Side-chain swaps in a nanobody against a response regulatory domain

The target was a response regulatory domain-containing protein from Methylobacteriaceae.

Target sequence: MDTLHTEPHVALIVEDEQYVRELAGALLEETELDVVEVETAEAALAYLKEQGGEVAMMFVDVRLPGEMDGVQLAKAACTLWPTMRIVLTSGDPDAASDDLPDCVTFMPKPWRGLDLLVQAERAIRDPQPPVT

Starting nanobody, numbered sequentially along the chain: QVQLQESGGGLVQAGGSLRLSCTTSGFTDSIRALSWFRQAPGEEREFVGAIRLRRGSTYYADSVKGRFTISRDNAKNTFYLQMNSLKTEDTAVYYCAALGLDPVIDDYYIYWGQGTQVTVSS

Structure prediction before any mutation:
Amino acid sequence: MDTLHTEPHVALIVEDEQYVRELAGALLEETELDVVEVETAEAALAYLKEQGGEVAMMFVDVRLPGEMDGVQLAKAACTLWPTMRIVLTSGDPDAASDDLPDCVTFMPKPWRGLDLLVQAERAIRDPQPPVT
Amino acid sequence: QVQLQESGGGLVQAGGSLRLSCTTSGFTDSIRALSWFRQAPGEEREFVGAIRLRRGSTYYADSVKGRFTISRDNAKNTFYLQMNSLKTEDTAVYYCAALGLDPVIDDYYIYWGQGTQVTVSS
């Protein structure tokens, strides 16, 4: 059935490492967001094509298995779902040297759990405005 | 500030069952998730399964799905790993872990137990 949500309510985690996915999932379940977890950029895109309007936030690792990495995913998602906030994480500090779109916040590893929760609160309280 | 104690490890034949226990104490109100990891000699520590306490959701590594089950006691101070249909590949030191807010570092932290050995013989 239909939900009671009138605004995006999903946090989408894109992370192939089970340890990191478990930590992020447990933290985001402390918020009011409904957590969805996938392991590849391709699986994330499949979810977004069906449910992208419900996603308030995507938390994505740069390094992912498959053909698409997290940077490519983040840029595509920012274009196709511009109101979603995207948090991109990497152990490579040079991943932030790219000129990332405004919808993307870079969070270097090791990240703090409280910093992830701040990003979730921003996604809930202050979604990206629609383009035009 | 959170203390974890594993018990129930031992020697078991392949195909057998074993139940591990993890007792938590100390600053337990801050715990948000409880999990099991394992480490075989020469291997990296591997996630086995977890329970996230707010919603009661359970998660398992693919290698143990359908064979291992996490459960909690009503007392909330003990959780279990029921291991069925054990294989020699399950031989490892098993660790319980707790994710909780640590007031000293003012951030979420993973507390680890000391580990309990599980040996599965053919």
């Amino acid at each position: 059935m239909d939900t009671l949500h009138t605004e995006p309510h999903v946090a989408l985690i894109v992370e192939d490492e089970q340890y990191v996915r478990e930590l992020a999932g447990a933290l985001l379940e402390e918020t009011e967001l409904d957590v969805v977890e996938v392991e590849t950029a391709e699986a994330a895109l499949a979810y977004l094509k069906e449910q992208g309007g419900e996603v308030a936030m995507m938390f994505v690792d740069v390094r992912l298995p498959g053909e698409m990495d997290g940077v490519q995913l983040a840029k595509a998602a920012c274009t196709l779902w511009p109101t979603m906030r995207i948090v991109l994480t990497s152990g490579d500090p040079d991943a932030a040297s790219d000129d990332l779109p405004d919808c993307v916040t870079f969070m270097p590893k090791p990240w703090r759990g409280l910093d992830l929760l701040v990003q979730a609160e921003r996604a809930i309280r202050d979604p990206q405005p629609p383009v035009t | 500030q959170v203390q974890l104690q594993e018990s129930g490890g031992g020697l078991v034949q392949a195909g057998g069952s074993l139940r591990l226990s993890c007792t938590t104490s100390g600053f337990t109100d801050s715990i948000r998730a409880l999990s099991w990891f394992r480490q075989a000699p020469g291997e990296e520590r591997e996630f086995v399964g977890a329970i996230r306490l707010r919603r009661g959701s359970t998660y398992y590594a693919d290698s143990v799905k359908g064979r291992f089950t996490i459960s909690r006691d009503n007392a909330k101070n003990t959780f279990y790993l029921q291991m069925n249909s054990l294989k020699t590949e399950d031989t490892a030191v098993y660790y319980c872990a707790a994710l909780g807010l640590d007031p000293v570092i003012d951030d979420y932290y993973i507390y680890w137990g000391q580990g309990t050995q599980v040996t599965v013989s053919s």

All structures, and all verdicts on whether a swap strengthened, weakened or preserved binding, were computed rather than measured.

The first mutant swapped L to F at position 101, in the binder's CDR3 loop, and scored above the starting design. The leucine had made no consistent contact, whereas the phenylalanine rested against target L114, perhaps because its larger ring reached this hydrophobic residue more easily. F101 was carried forward.

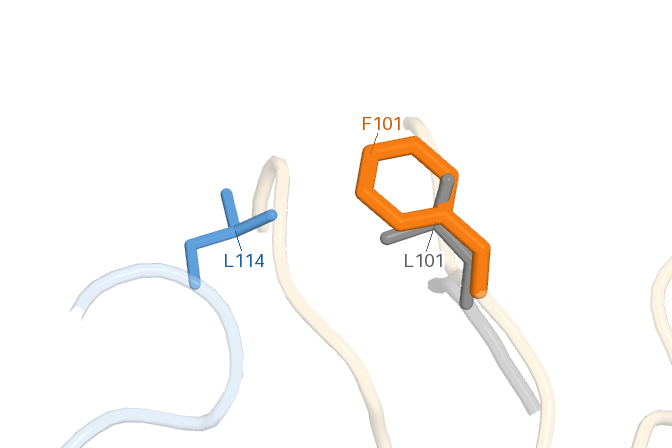
L to F at position 101 beside target L114, with the old side chain gray, the new one orange and target residues blue. The close-ups each come from a single predicted structure, whose polar contacts are dashed; the description keeps to bonds found in a majority of the models.

Swapping F to A at position 101 was disfavored by the calculation, so F101 stayed. The contact with target L114 disappeared, as did a salt bridge from binder D107 to target R112. A methyl group was probably too short to reach the target.

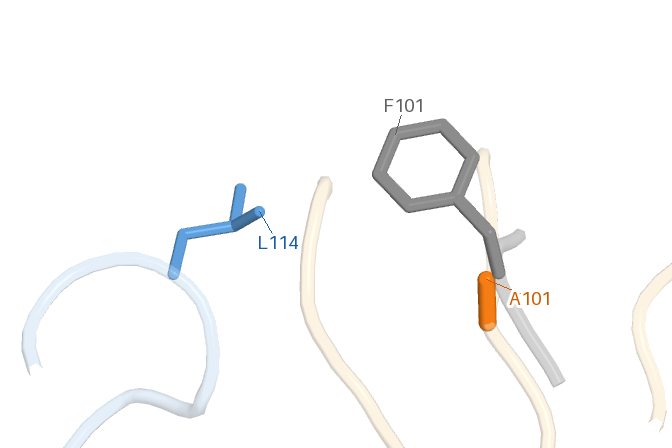
F to A at position 101, with target L114.

D to S at position 29, in CDR1, was predicted to be advantageous and joined F101 in the best design so far. The swap removed a negative charge facing an acidic protein, but neither residue touched the target consistently, so the contacts did not explain the gain.

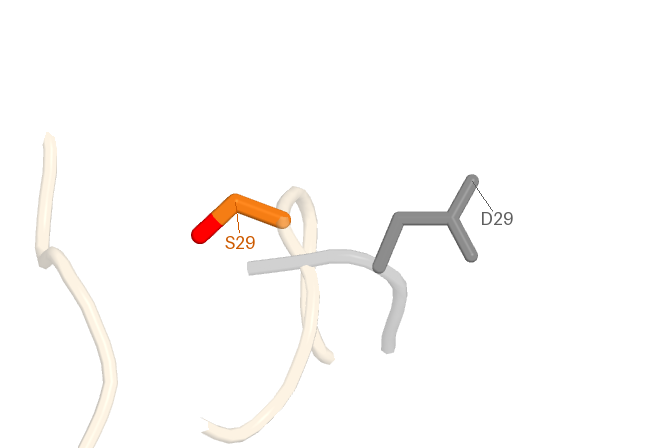
D to S at position 29, with no target residue near enough to draw.

The mutant with I to S at position 110, in CDR3, scored about level with the best design so far and was not kept. Isoleucine had lain against target Y19 and L23. Serine instead hydrogen-bonded to Y19, while binder Y108 gained contact with target G113. These gains may have offset the lost hydrophobic packing.

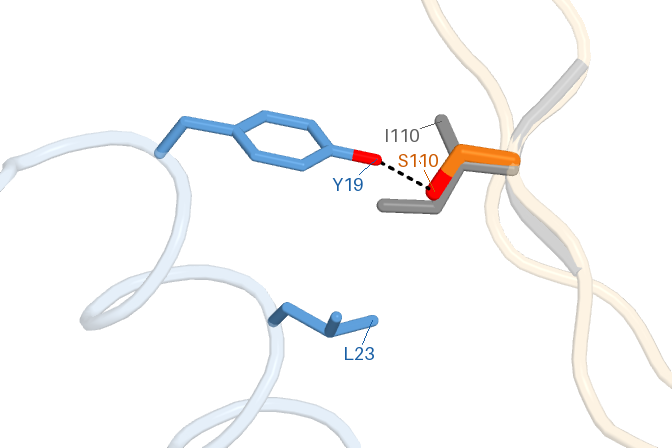
I to S at position 110, with target Y19 and L23.

The calculation strongly disfavored Y to E at position 108, in CDR3. Tyrosine had covered target L27, L114 and L117, and with glutamate the binder could not be placed reliably. A charged group was probably a poor substitute for a ring on these leucines, since burying a carboxylate without a partner is costly.

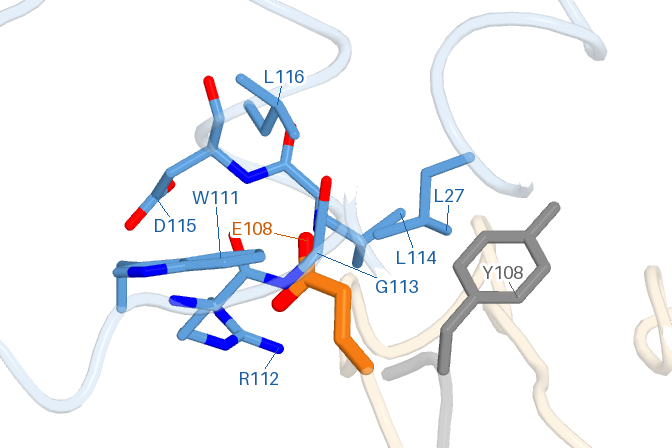
Y to E at position 108, overlaid on the earlier pose, with target residues including L27, G113 and L114.

R to L at position 52, in CDR2, scored far below the best design so far. Arginine had formed salt bridges with target E22, E29 and E37 while lying along G25 and A26. The mutant gave no dependable model of the complex, plausibly because leucine offered nothing to that cluster of negative charge.

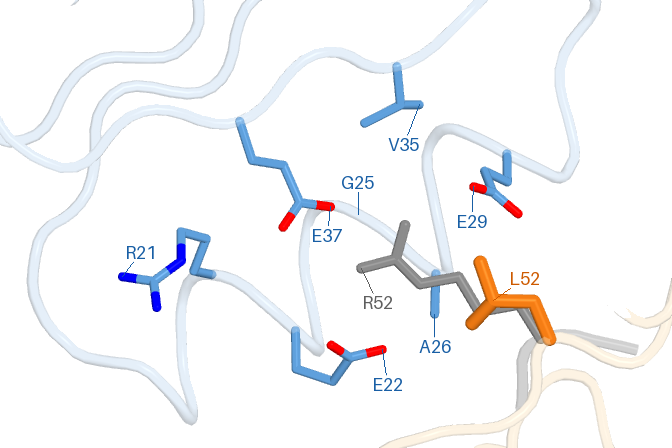
R to L at position 52, overlaid on the earlier pose, with target residues including E22, E29 and E37.

Also in CDR2, R to W at position 55 was predicted to be very damaging. Arginine had hydrogen-bonded to the backbone of target T31 and L33 and paired with D34, whereas tryptophan only leaned on target E29. Binder R54 also lost its packing against target E30, and binder F47 its backbone hydrogen bond to target Q18. This polar, acidic surface seemed to suit a flexible cation better than a bulky ring.

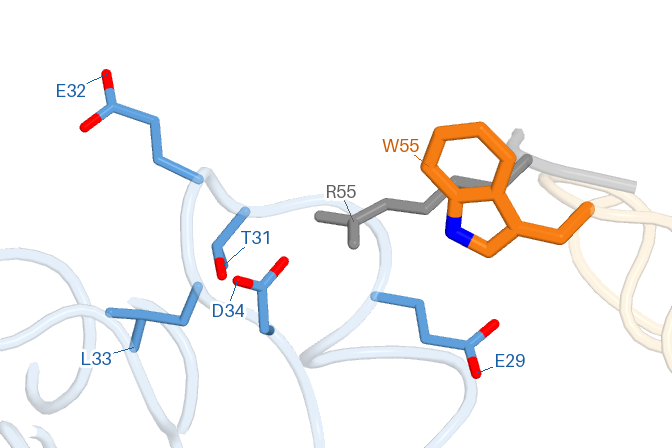
R to W at position 55, with target E29, T31, E32, L33 and D34.

A to Y at position 50, in CDR2, was heavily disfavored. The small alanine had sat against target E22, and no trustworthy placement emerged with tyrosine. There may have been too little room for the ring.

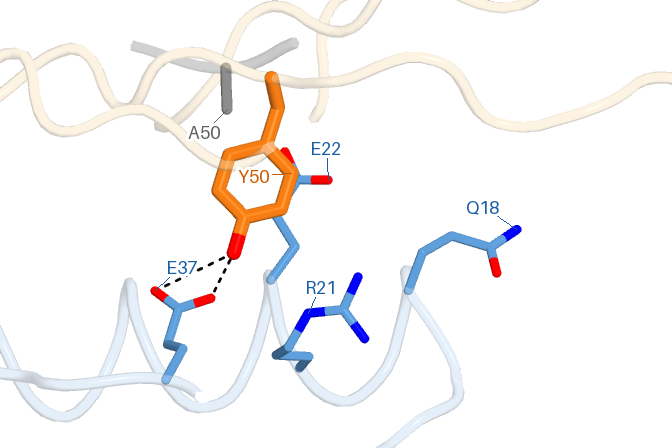
A to Y at position 50, with target Q18, R21, E22 and E37.

With S to T at position 57, in CDR2, the mutant scored far below the best design so far. Serine had only grazed target E29, and threonine made no lasting contact. Binder F47 lost its backbone hydrogen bond to target Q18, and binder A50 its contact with target E22. The branched side chain may have disturbed its neighbors, but the local contacts did not explain so large a drop.

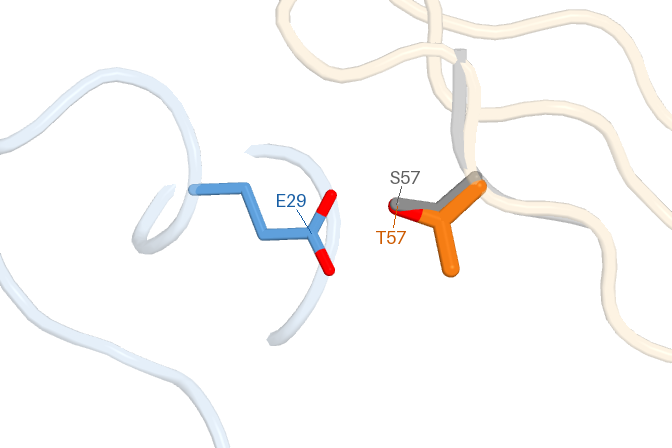
S to T at position 57, with target E29.

D to N at position 107, in CDR3, was predicted to be severely damaging. Aspartate had formed a salt bridge with target R112 and hydrogen bonds to the backbone of G113 and L114, at the start of a helix. With asparagine, the binder's placement became uncertain. The two side chains are similar in size, which suggested that the negative charge mattered.

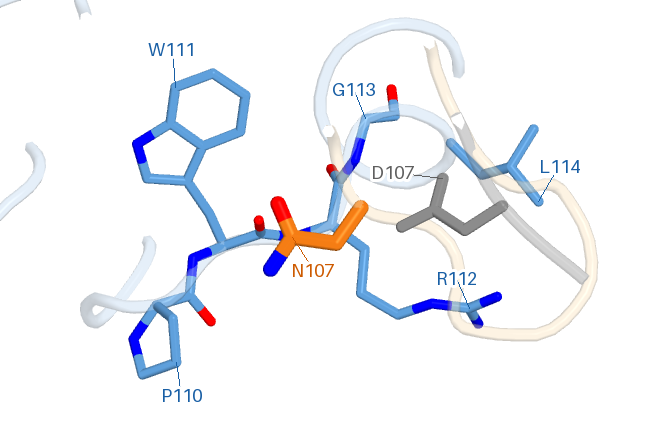
D to N at position 107, overlaid on the earlier pose, with target residues including R112, G113 and L114.

The calculation strongly disfavored F to P at position 101. The contact with target L114 was lost, along with a backbone hydrogen bond between binder D106 and target R112. Alanine had also lost L114 at a smaller cost, so proline's constrained backbone may additionally have distorted CDR3.

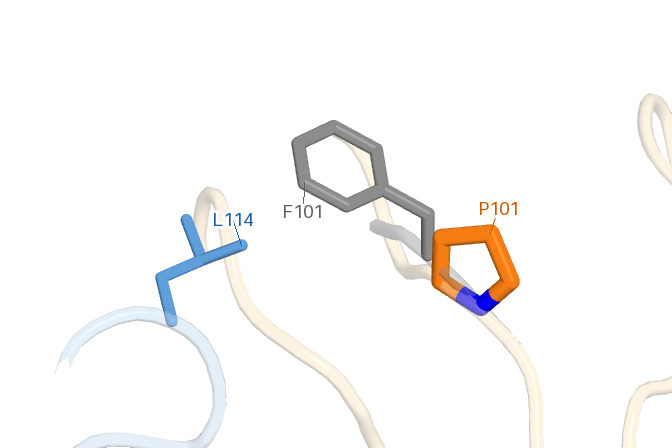
F to P at position 101, with target L114.

R to K at position 52 scored far below the best design so far. Although lysine kept the positive charge, no convincing complex was modelled. Bridging target E22, E29 and E37 probably depended on arginine's long reach and broad guanidinium group, which neither lysine nor leucine could supply.

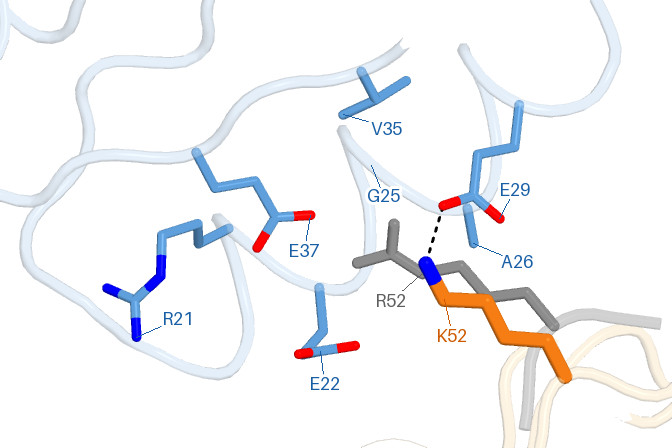
R to K at position 52, with target residues including E22, E29 and E37.

A to L at position 33, in CDR1, was strongly favored by the calculation. Alanine had merely brushed target A26, while leucine nestled among Y19, E22, L23 and A26, apparently filling a gap against the helix. Nearby, binder F47 and A50 lost contact with target E22, F47 gained contact with target Y19, and binder R54 gained a salt bridge to target E30. L33 joined S29 and F101 in the best design so far.

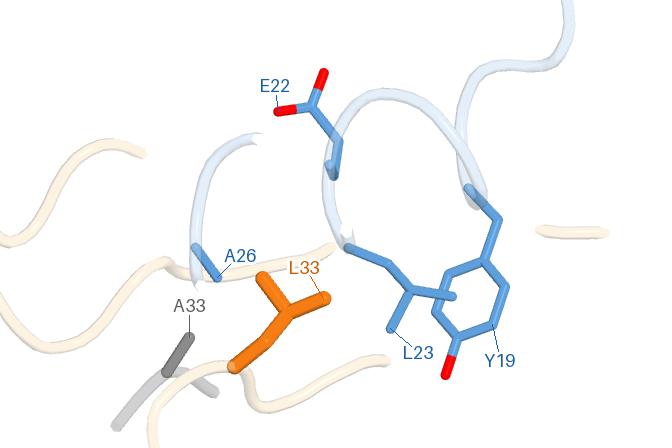
A to L at position 33, with target Y19, E22, L23 and A26.

L to D at position 99, in CDR3, was predicted to be tolerated, with little change, and was not adopted. Leucine had touched target L23 and L27. Aspartate kept L23 and both touched and hydrogen-bonded to target Y19, while binder D106 and D107 gained hydrogen bonds to target R112 and G113, respectively. As at position 110, a polar bond to Y19 may have helped compensate for lost packing.

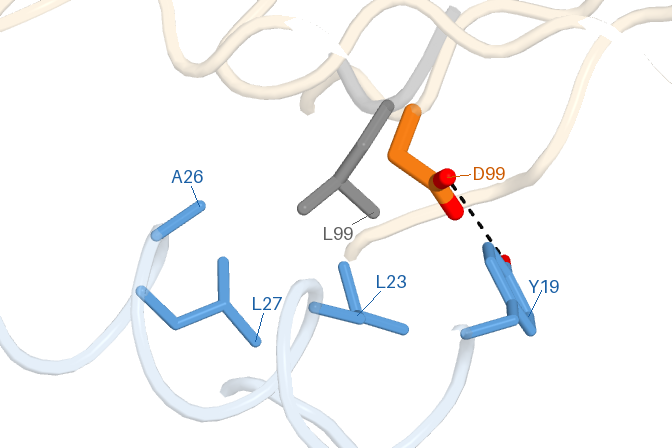
L to D at position 99, with target Y19, L23, A26 and L27.

The mutant with D to T at position 107 scored far below the best design so far. The salt bridge to target R112 and the hydrogen bond to the L114 backbone gave way to a contact with target P110, and the binder moved on the target. Like asparagine, threonine lacked the charge that seemed to anchor this loop.

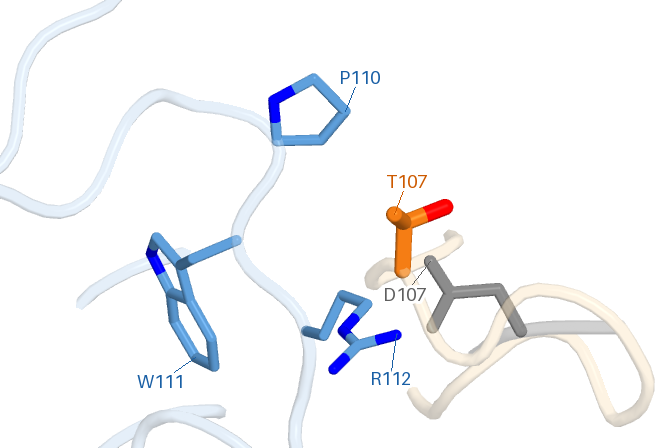
D to T at position 107, with the earlier binder overlaid on the new pose, beside target P110, W111 and R112.

L to N at position 33 was predicted to be highly damaging. Asparagine hydrogen-bonded to target E22 and still touched A26, but lost Y19 and L23, and the binder settled in a different position. Since the side chains are of similar size, leucine's hydrophobic surface was probably what suited this site.

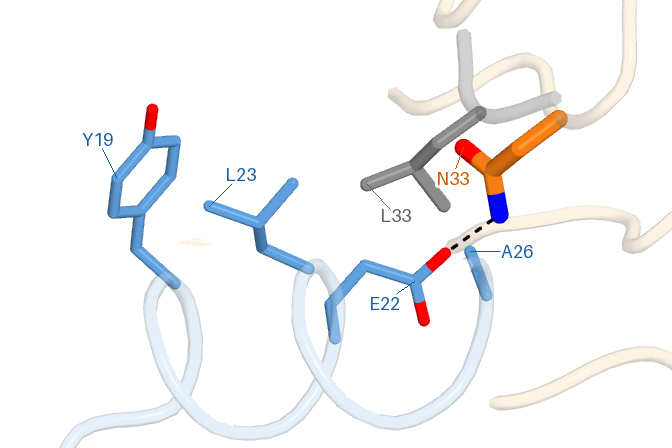
L to N at position 33, with target Y19, E22, L23 and A26.

Swapping F back to L at position 101 scored about the same as the best design so far, and F101 was retained. The contact with target L114 vanished, while binder R55 regained its salt bridge to target D34. The ring's earlier advantage thus seemed to depend on context, perhaps mattering less once binder S29 and L33 were present.

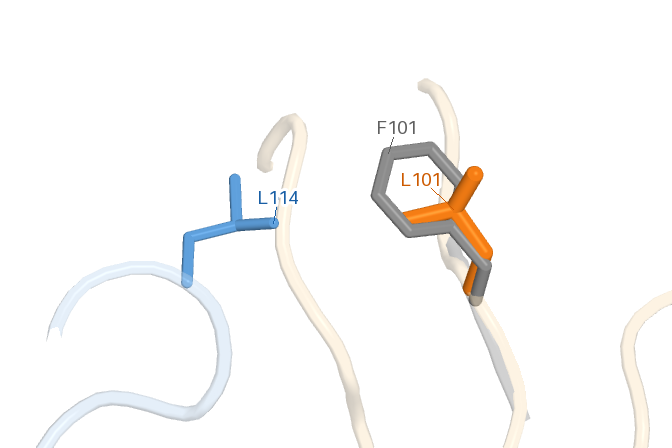
F to L at position 101, with target L114.

D to R at position 107 was sharply disfavored. Arginine hydrogen-bonded to the backbone of target P110, but put a positive charge beside target R112, where aspartate had made a salt bridge. The binder shifted, and its L99 lost contact with target L23. Repulsion probably compounded the loss of the acidic anchor.

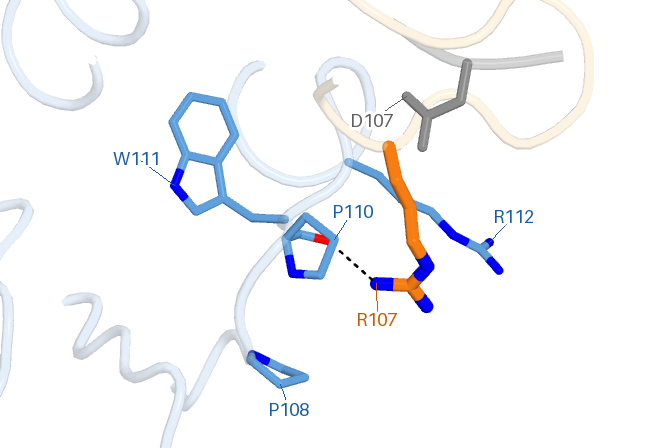
D to R at position 107, with the earlier binder overlaid on the new pose, beside target P108, P110, W111 and R112.

The best design overall combined D to S at position 29, A to L at position 33 and L to F at position 101. It scored far above the starting design, and its interface was predicted with confidence.

Final sequence: QVQLQESGGGLVQAGGSLRLSCTTSGFTSSIRLLSWFRQAPGEEREFVGAIRLRRGSTYYADSVKGRFTISRDNAKNTFYLQMNSLKTEDTAVYYCAALGFDPVIDDYYIYWGQGTQVTVSS

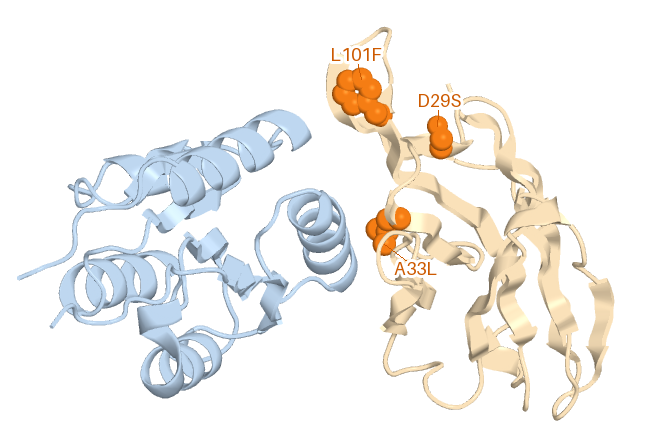
The whole final complex, with the target pale blue, the binder pale orange and side chains that differ from the start as orange spheres.

Taken together, the predictions favored a binder with hydrophobic packing flanked by well-matched charges. The packing called for leucine at binder position 33, against target Y19, L23 and A26, and tyrosine at 108, over target L27 and L114. The charges called for arginine at 52, facing target E22, E29 and E37, arginine at 55 on the neighboring acidic surface, and aspartate at 107, facing target R112 and the adjacent backbone. Serine was favored at 29 for unclear reasons, and phenylalanine at 101 helped only in the earlier background. Positions 99 and 110 tolerated polar residues that hydrogen-bonded to target Y19. The calculations argued against replacing R52 or D107 even with close relatives, and against asparagine at 33, bulky rings at 50 or 55, threonine at 57, alanine or proline at 101, and glutamate at 108.